A tryptophan lies on the surface of bacterial thioredoxin, just ahead of the Cys-Gly-Pro-Cys motif with which the protein reduces disulfides. It marks the site addressed here by a nanobody of 119 residues. All structures and effects on binding described below are computed, and none has been measured in a laboratory.

Target sequence: MSNTVKVTDDTFKAEVLESDVPVIVDFWATWCGPCLQIAPILEELAGEYAGKVKIAKLDSDENPAITAAYGVVSIPTLNFYSGGELVKSIVGGRPKRILVEEIDALLS

Starting nanobody: QVQLVESGGGLVQAGGSLRLSCGASGTSFIIEWMGWYRQASGKQRELVASITDDGITYYADSVKGRFTISRDNAKNTVYLQMNSLKPEDTAVYYCKAAAREGYYNVLYWGQGTQVTVSS

The two are predicted to dock like this:
């Protein structure tokens, strides 16, 4: 069972904007090498922050409406949502240490 | 900066064929992925077909067996051969491309080309 949550154009509002905890959305695609390289890091973090942060994955090829709505023009992009609002956006892969720092800042 | 230019759209009778082209210019980066989306009036844009630079293809169920995607990597050009066209294939068709830049891919869209299939 994956620790991350699949979200789509149709489920984004309920799973991300209406979430009781902050949500990190990974905009990715199956052919995107850098996207695939960060996927295991996101699985680890989703487990380590279970109950505190939801980590969601949105396939940008299959979900163009949300991808366009948030102006995502590069992948991977990690968008951080809290209280139904986009509060931070990170383009490109990052080491786990950097992502931990960003999640901890979001929760502080 | 990548620019995508679609061509080949038009009016065709049901059962007919069209071939769409999309050329990518303005980059020395590898275009790792190219694809076609369509958007019918009043509907959401949907992925129709795609192809990677090493030839791996995807097709939406609604077009399998009727549409064929191919690309010419030397020209960074993607083609969509559309056979056995139906009125429900009527839409604006958009080209999309992904160019690799280090730790990420940049996504580019074309302006779209209208395909109209009359009954």
């Amino acid at each position: 069972m994956s620790n991350t949550v699949k979200v789509t154009d149709d489920t984004f509002k309920a799973e991300v904007l209406e979430s009781d905890v902050p949500v990190i959305v990974d905009f990715w695609a199956t052919w995107c090498g850098p996207c695939l390289q960060i996927a295991p890091i996101l699985e680890e973090l989703a487990g380590e922050y279970a109950g505190k942060v939801k980590i969601a994955k949105l396939d940008s090829d299959e979900n163009p409406a949300i991808t366009a709505a948030y102006g995502v023009v590069s992948i991977p992009t990690l968008n951080f949502y809290s209280g139904g609002e986009l509060v931070k956006s990170i383009v490109g892969g990052r080491p786990k240490r950097i992502l931990v720092e960003e999640i901890d800042a979001l929760l502080s | 900066q990548v620019q995508l230019v679609e061509s080949g759209g038009g009016l065709v009778q049901a059962g007919g064929s069209l071939r769409l082209s999309c050329g990518a210019s303005g980059t020395s980066f590898i275009i790792e992925w190219m694809g076609w989306y369509r958007q019918a009036s009043g509907k959401q844009r949907e992925l129709v077909a795609s192809i990677t630079d090493d030839g791996i293809t995807y097709y939406a169920d609604s077009v399998k067996g009727r549409f064929t995607i191919s690309r010419d990597n030397a020209k960074n050009t993607v083609y969509l051969q559309m056979n056995s066209l139906k009125p429900e294939d009527t839409a604006v068709y958009y080209c999309k491309a992904a160019a690799r830049e280090g730790y990420y891919n940049v996504l580019y869209w074309g302006q779209g080309t209208q395909v109209t299939v009359s009954s």

Residues are numbered sequentially along each chain, without an antibody numbering scheme. That tryptophan, the target's Trp31, meets the binder's Trp33 in CDR1 and Ala98, Asn105 and Leu107 in CDR3. The last two also form backbone hydrogen bonds with the target's Ile75 and Val73, respectively. Nearby, the binder's Lys96 and framework Tyr37 engage the target's Asp61. Every replacement is made in the binder, and each variant is built on and compared with the template, meaning the best design so far.

Ser28Asp replaces a CDR1 serine that has no lasting contact with thioredoxin. Predicted binding is essentially unchanged, and the serine stays. The aspartate finds no partner either.

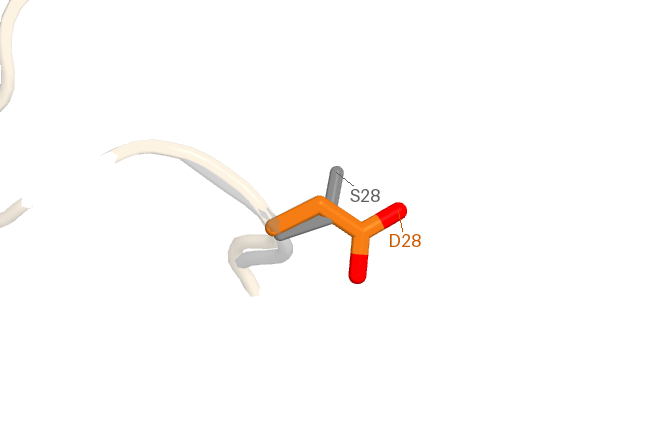
Ser28Asp, with no target residue near enough to draw; close-ups show old side chains in gray, new ones in orange and target residues in blue. The close-ups each come from a single predicted structure, whose polar contacts are dashed; only those that persist from model to model count as bonds in the text.

Tyr104Asp removes a CDR3 ring that rests against the target's Ser74, Val91 and Gly92. It is predicted to weaken binding greatly. No reliable complex emerges, perhaps because a short carboxylate cannot cover this largely nonpolar patch and is costly to strip of water.

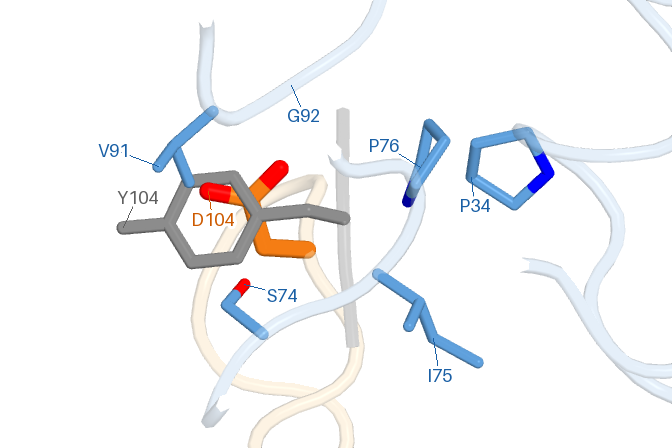
Tyr104Asp near the target's Ser74, Val91 and Gly92.

In CDR3, Arg100 leans on the target's Pro34. Arg100Met is predicted to weaken binding severely, leaving the nanobody without a dependable placement. Methionine ought to suit a proline ring, so the arginine probably supplies more than nonpolar contact.

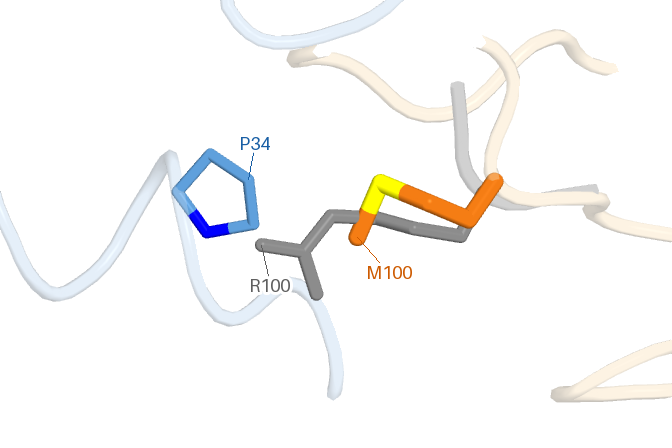
Arg100Met beside the target's Pro34.

Arg100Asn puts a short amide in place of the same arginine on the target's Pro34. This is predicted to weaken binding, again with an uncertain pose. Both substitutes lack arginine's reach and charge, though the contacts do not reveal which matters. Arg100 remains.

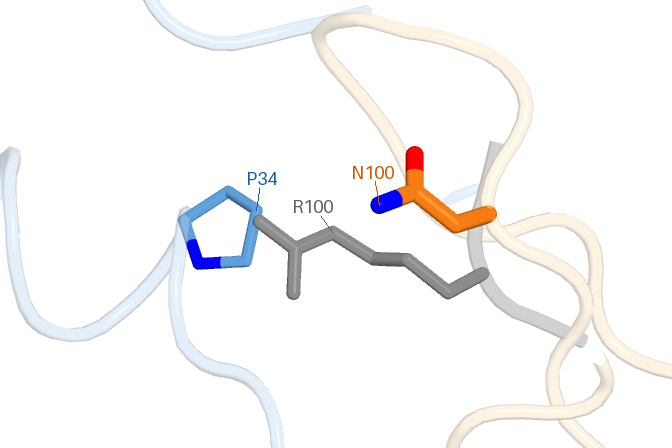
Arg100Asn beside the target's Pro34.

Asn105His alters the residue that touches the target's Trp31 and bonds, backbone to backbone, with its Ile75. The replacement is predicted to strengthen binding and enters the template. Histidine keeps both interactions and adds the target's Cys32 and Pro34. Its flat, polar ring seems to fit the active-site loop more fully than the smaller amide.

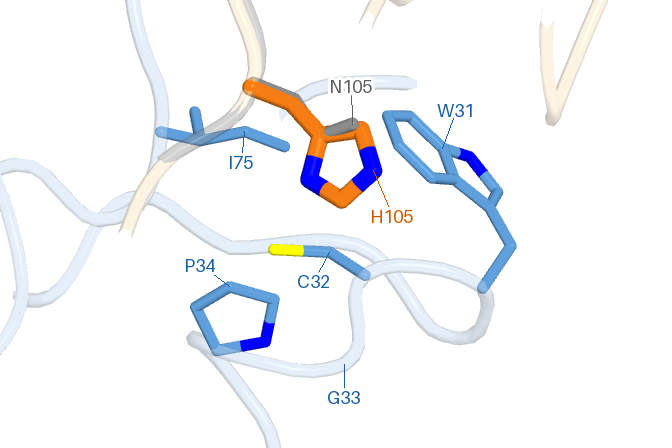
Asn105His among the target's Trp31, Cys32, Pro34 and Ile75.

Leu107Asn changes a side chain lying against the target's Val73 and Ile75, at the other backbone hydrogen bond. The variant is predicted to weaken binding sharply, and no convincing pose is found. Asparagine is close to leucine in size, which suggests that polarity is the difficulty on this hydrophobic surface.

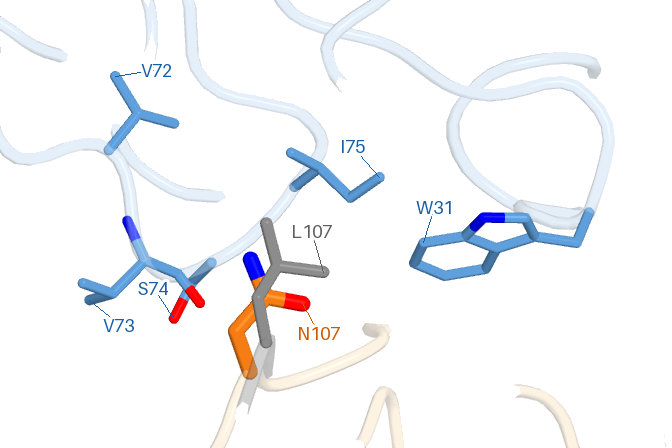
Leu107Asn near the target's Trp31, Val73 and Ile75.

Trp33Glu + Arg100Met + Tyr103Arg + Tyr104Glu alters four residues. On the target, the tryptophan covers Trp31 and Asp61, the arginine meets Pro34, the first tyrosine grazes Pro34, Pro76, Gly92 and Gly93, and the second lies on Ser74 and Val91. Together the replacements are predicted to weaken binding. The nanobody docks differently: its Glu33 hydrogen-bonds to the target's Ser74, its Met100 moves to the target's Ser89 and Val91, and positions 103 and 104 hold no steady contact. No single replacement can be blamed.

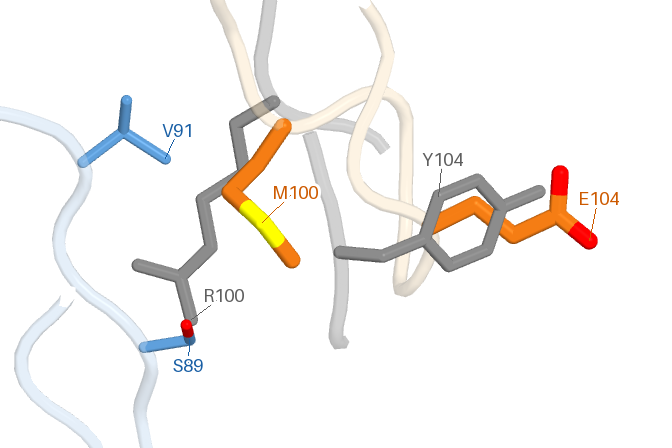
Tyr104Glu and Arg100Met near the target's Ser89 and Val91, with the earlier binder laid onto the new pose.

Ala98Trp + Arg100Trp + Tyr103His + Val106Tyr places new rings along CDR3. The alanine sits on the target's Trp31 and the arginine on its Pro34, while the tyrosine skims the proline and glycine patch and the valine brushes the target's Val73 and Ser74. The set is predicted to weaken binding greatly and yields no trustworthy complex. Crowding is plausible, but the loss of Arg100 could suffice.

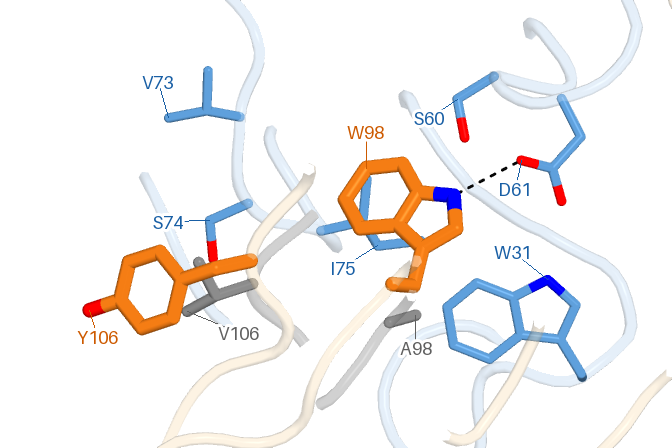
Ala98Trp and Val106Tyr near the target's Trp31, Asp61, Val73 and Ser74.

Lys96Gln neutralizes the lysine that forms a salt bridge with the target's Asp61. It is predicted to weaken binding steeply, with no settled pose. In this template, a positive charge near the aspartate appears important.

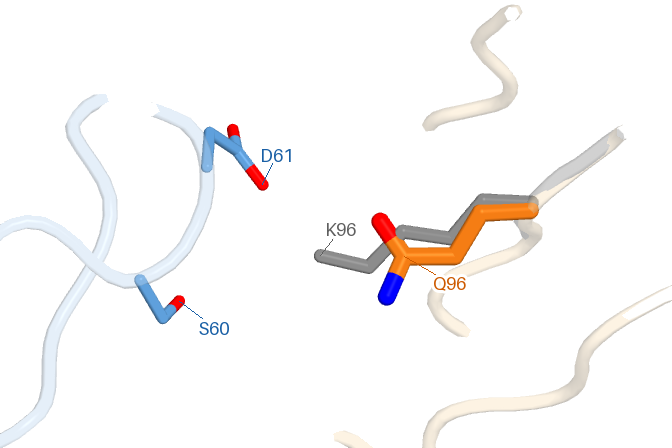
Lys96Gln near the target's Ser60 and Asp61, with the variant laid onto the earlier pose.

Leu107Phe enlarges the side chain on the target's Val73 and Ile75. This is predicted to strengthen binding greatly, and the variant becomes the template. Phenylalanine preserves those contacts and the backbone bond while reaching the target's Ser60, probably filling the space better than leucine. The salt bridge from the binder's Lys96 disappears, so that pairing is evidently not needed in every context.

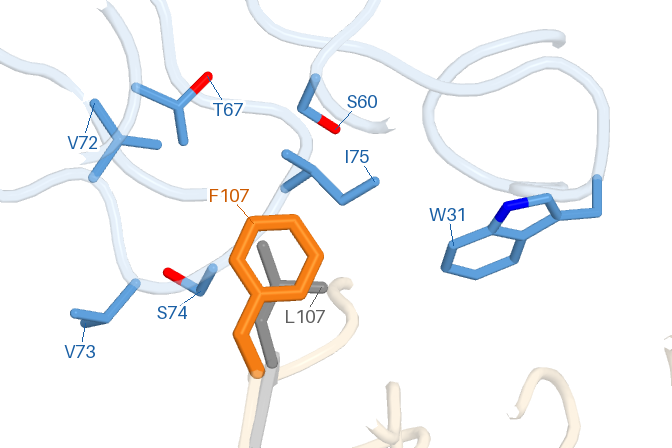
Leu107Phe among the target's Ser60, Val73 and Ile75.

In CDR2, Tyr58 makes only glancing contact with the target's Glu62. Tyr58Lys is predicted to strengthen binding and is carried forward. The lysine forms a salt bridge with that glutamate, a likely source of the gain, and the binder's Phe107 now also meets the target's Trp31.

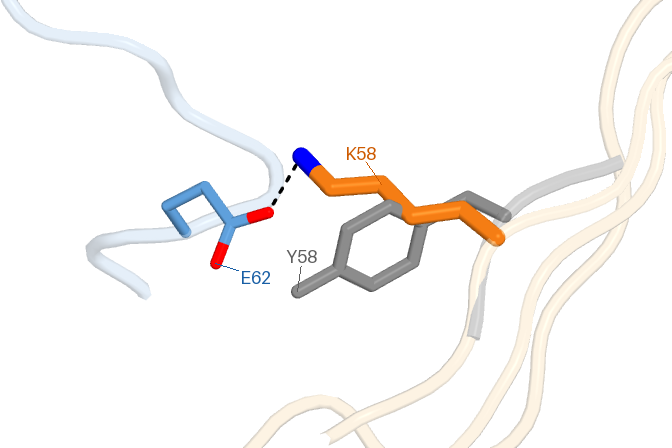
Tyr58Lys beside the target's Glu62.

Phe29Glu exchanges a CDR1 ring that has no stable contact with the target. Predicted binding stays about level, and the template is kept. The glutamate also remains unengaged, although two contacts lapse elsewhere: the binder's His105 with the target's Pro34, and its Phe107 with the target's Trp31.

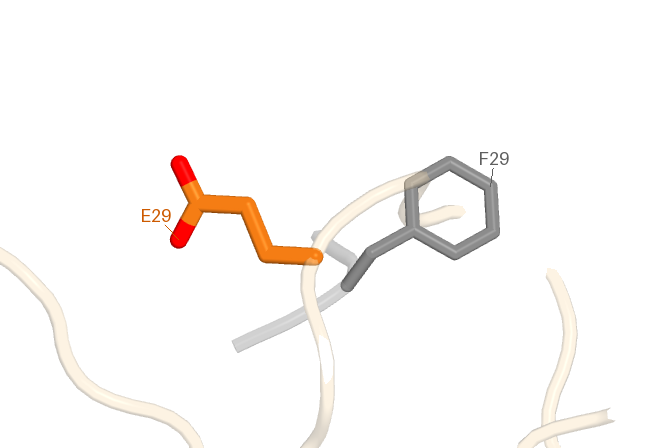
Phe29Glu, with no target residue close enough to be drawn.

Glu32Ser + Thr52Ile + Ala98Asp + Tyr103Trp involves all three CDRs. The glutamate and threonine brush the target's Trp31, the alanine rests on it, and the tyrosine skims its Pro34 and Pro76. The combination is predicted to weaken binding strongly. The binder's Ser32 and Trp103 stay marginal, and its Ile52 and Asp98 lie against the target's tryptophan, but Asp98 also comes close to the target's Asp61. Repulsion is a reasonable suspect, though it is not isolated. Other contacts shift too: the Lys96 salt bridge returns, while Tyr104 leaves the target's Val91.

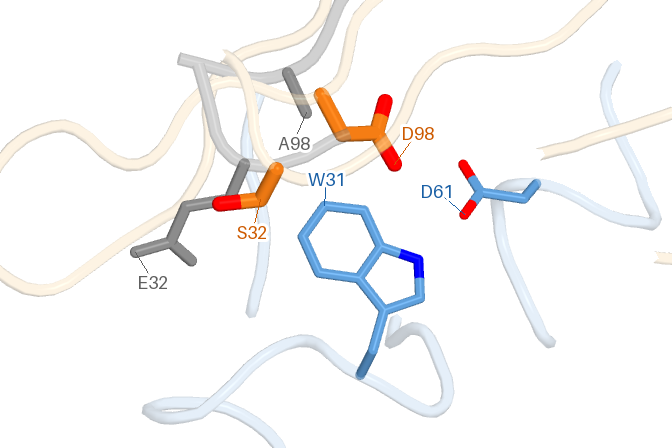
Ala98Asp and Glu32Ser near the target's Trp31 and Asp61.

Phe29Glu + Glu32Ala + Ala99Lys + Tyr104Arg changes two residues without steady contacts, at 29 and 99, along with the glutamate grazing the target's Trp31 and the tyrosine on its Ser74 and Val91. The variant is predicted to strengthen binding, and all four replacements join the template. Only Arg104 engages the target, keeping the tyrosine's contacts and adding a hydrogen bond to Ser74. The binder's Val106 also settles against that serine, while its Phe107 leaves the target's Trp31. Arginine's long stem and polar tip may suit this patch, but the credit belongs to the group.

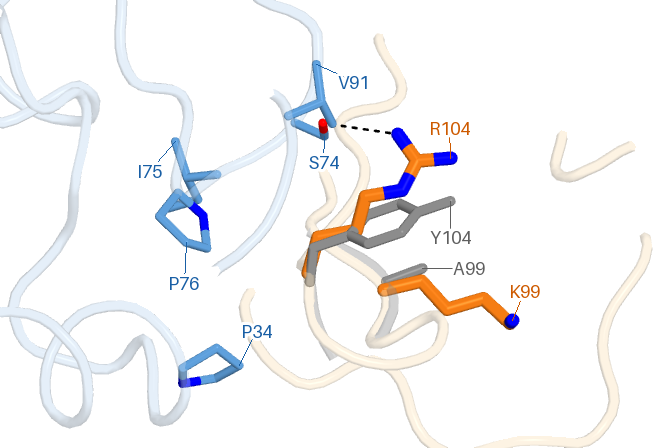
Tyr104Arg and Ala99Lys with the target's Pro34, Ser74 and Val91.

Phe107Ser removes the ring that now spans the target's Ser60, Val73, Ser74 and Ile75. It is predicted to weaken binding drastically. The backbone bond to Val73 survives and the Lys96 salt bridge reappears, but the packing at 107 vanishes, as do contacts from the binder's Thr52 and Val106. Like the asparagine result, this points to a need for hydrophobic bulk.

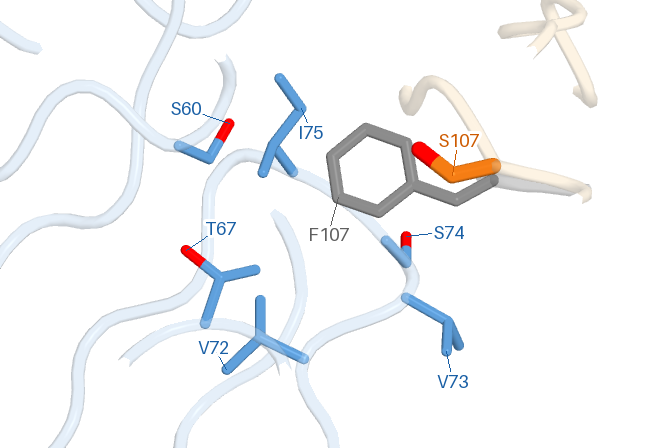
Phe107Ser near the target's Ser60, Val73, Ser74 and Ile75.

His105Ile puts a branched hydrocarbon where the ring meets the target's Trp31, Cys32 and Pro34. The replacement is predicted to weaken binding greatly. Isoleucine keeps the backbone bond and the first two contacts, but trades Pro34 for the target's Ile75. The binder's Thr52 loses the target's Trp31, and the Lys96 salt bridge again returns. Since asparagine is tolerated here, flat shape or polarity probably counts for more than hydrophobicity.

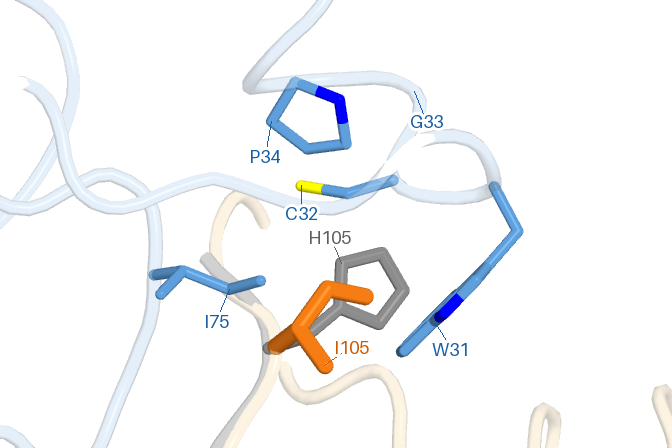
His105Ile among the target's Trp31, Cys32, Pro34 and Ile75.

Lys58Tyr restores the original residue in place of the lysine paired with the target's Glu62. This is predicted to weaken binding by a wide margin. The nanobody adopts another pose, with the tyrosine on the target's Ala65, Ala68 and Ala69. The salt bridge may help fix the orientation, though earlier templates hold their pose without it.

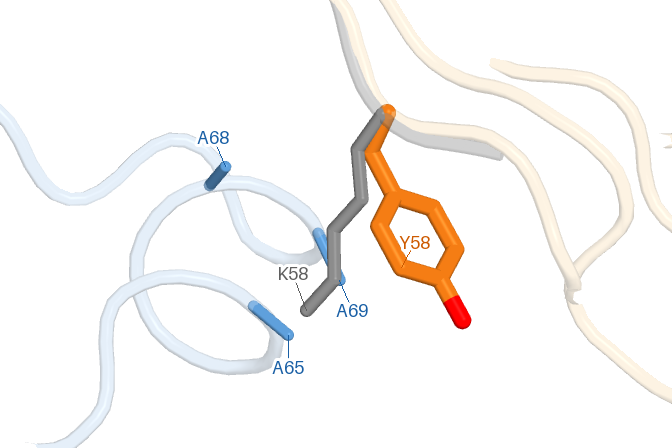
Lys58Tyr near the target's Ala65, Ala68 and Ala69, with the earlier binder laid onto the new pose.

Tyr103Phe deletes the hydroxyl from a ring that only skims the target's Pro34, Pro76, Gly92 and Gly93. Predicted binding hardly moves, and tyrosine is retained. Phenylalanine makes the same faint contacts, so the hydroxyl seems dispensable.

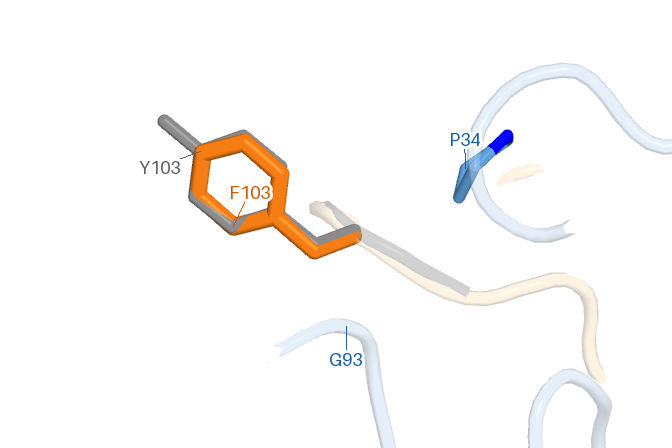
Tyr103Phe near the target's Pro34 and Gly93.

Tyr103Val shrinks that same lightly touching ring to a small branched group. Binding is predicted to remain much the same, and the template stands. Valine grazes the same four target residues, suggesting that the ring itself contributes little.

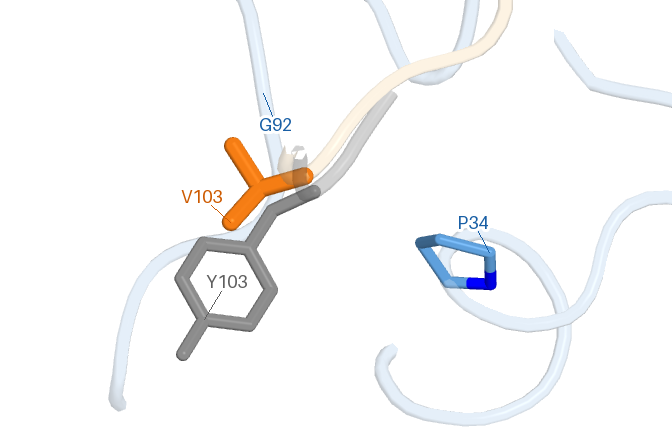
Tyr103Val near the target's Pro34 and Gly92.

The best design therefore carries Phe29Glu + Glu32Ala + Tyr58Lys + Ala99Lys + Tyr104Arg + Asn105His + Leu107Phe. It is predicted to bind far more strongly than the starting nanobody, with a confidently modelled interface.

Final nanobody: QVQLVESGGGLVQAGGSLRLSCGASGTSEIIAWMGWYRQASGKQRELVASITDDGITKYADSVKGRFTISRDNAKNTVYLQMNSLKPEDTAVYYCKAAKREGYRHVFYWGQGTQVTVSS

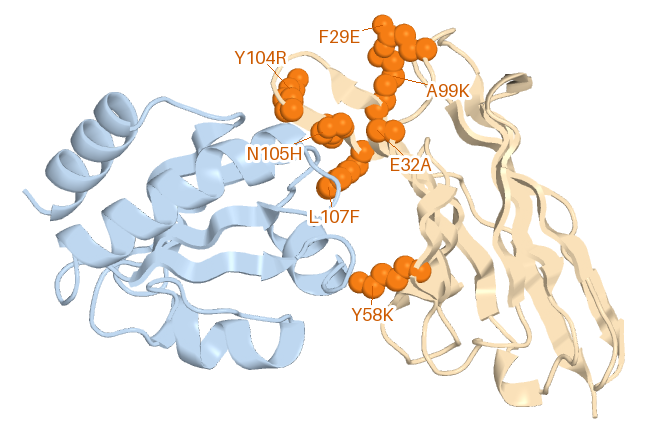
The final complex, with the target in pale blue, the binder in pale orange and side chains that differ from the start as orange spheres.

For this target, the predictions favor a CDR3 whose backbone bonds to thioredoxin's Val73 and Ile75, with a large hydrophobic ring at binder position 107 and histidine at 105 against the active-site loop. They favor arginine at 100 on the target's Pro34, lysine at 58 opposite its Glu62, and a long side chain at 104, arginine or tyrosine, across its Ser74 and Val91. The binder's Trp33, Thr52 and Ala98 surround the target's Trp31, and its Tyr37 and Leu47 meet the target's Asp61, although none is tested alone. Lys96 is best kept, even though its salt bridge comes and goes. Binder positions 28, 29 and 103 tolerate the single replacements tried. The predictions disfavor small or polar residues at 107, isoleucine at 105, aspartate at 104, the loss of positive charge at 58, 96 or 100 and, more tentatively, an acidic group near the target's Asp61.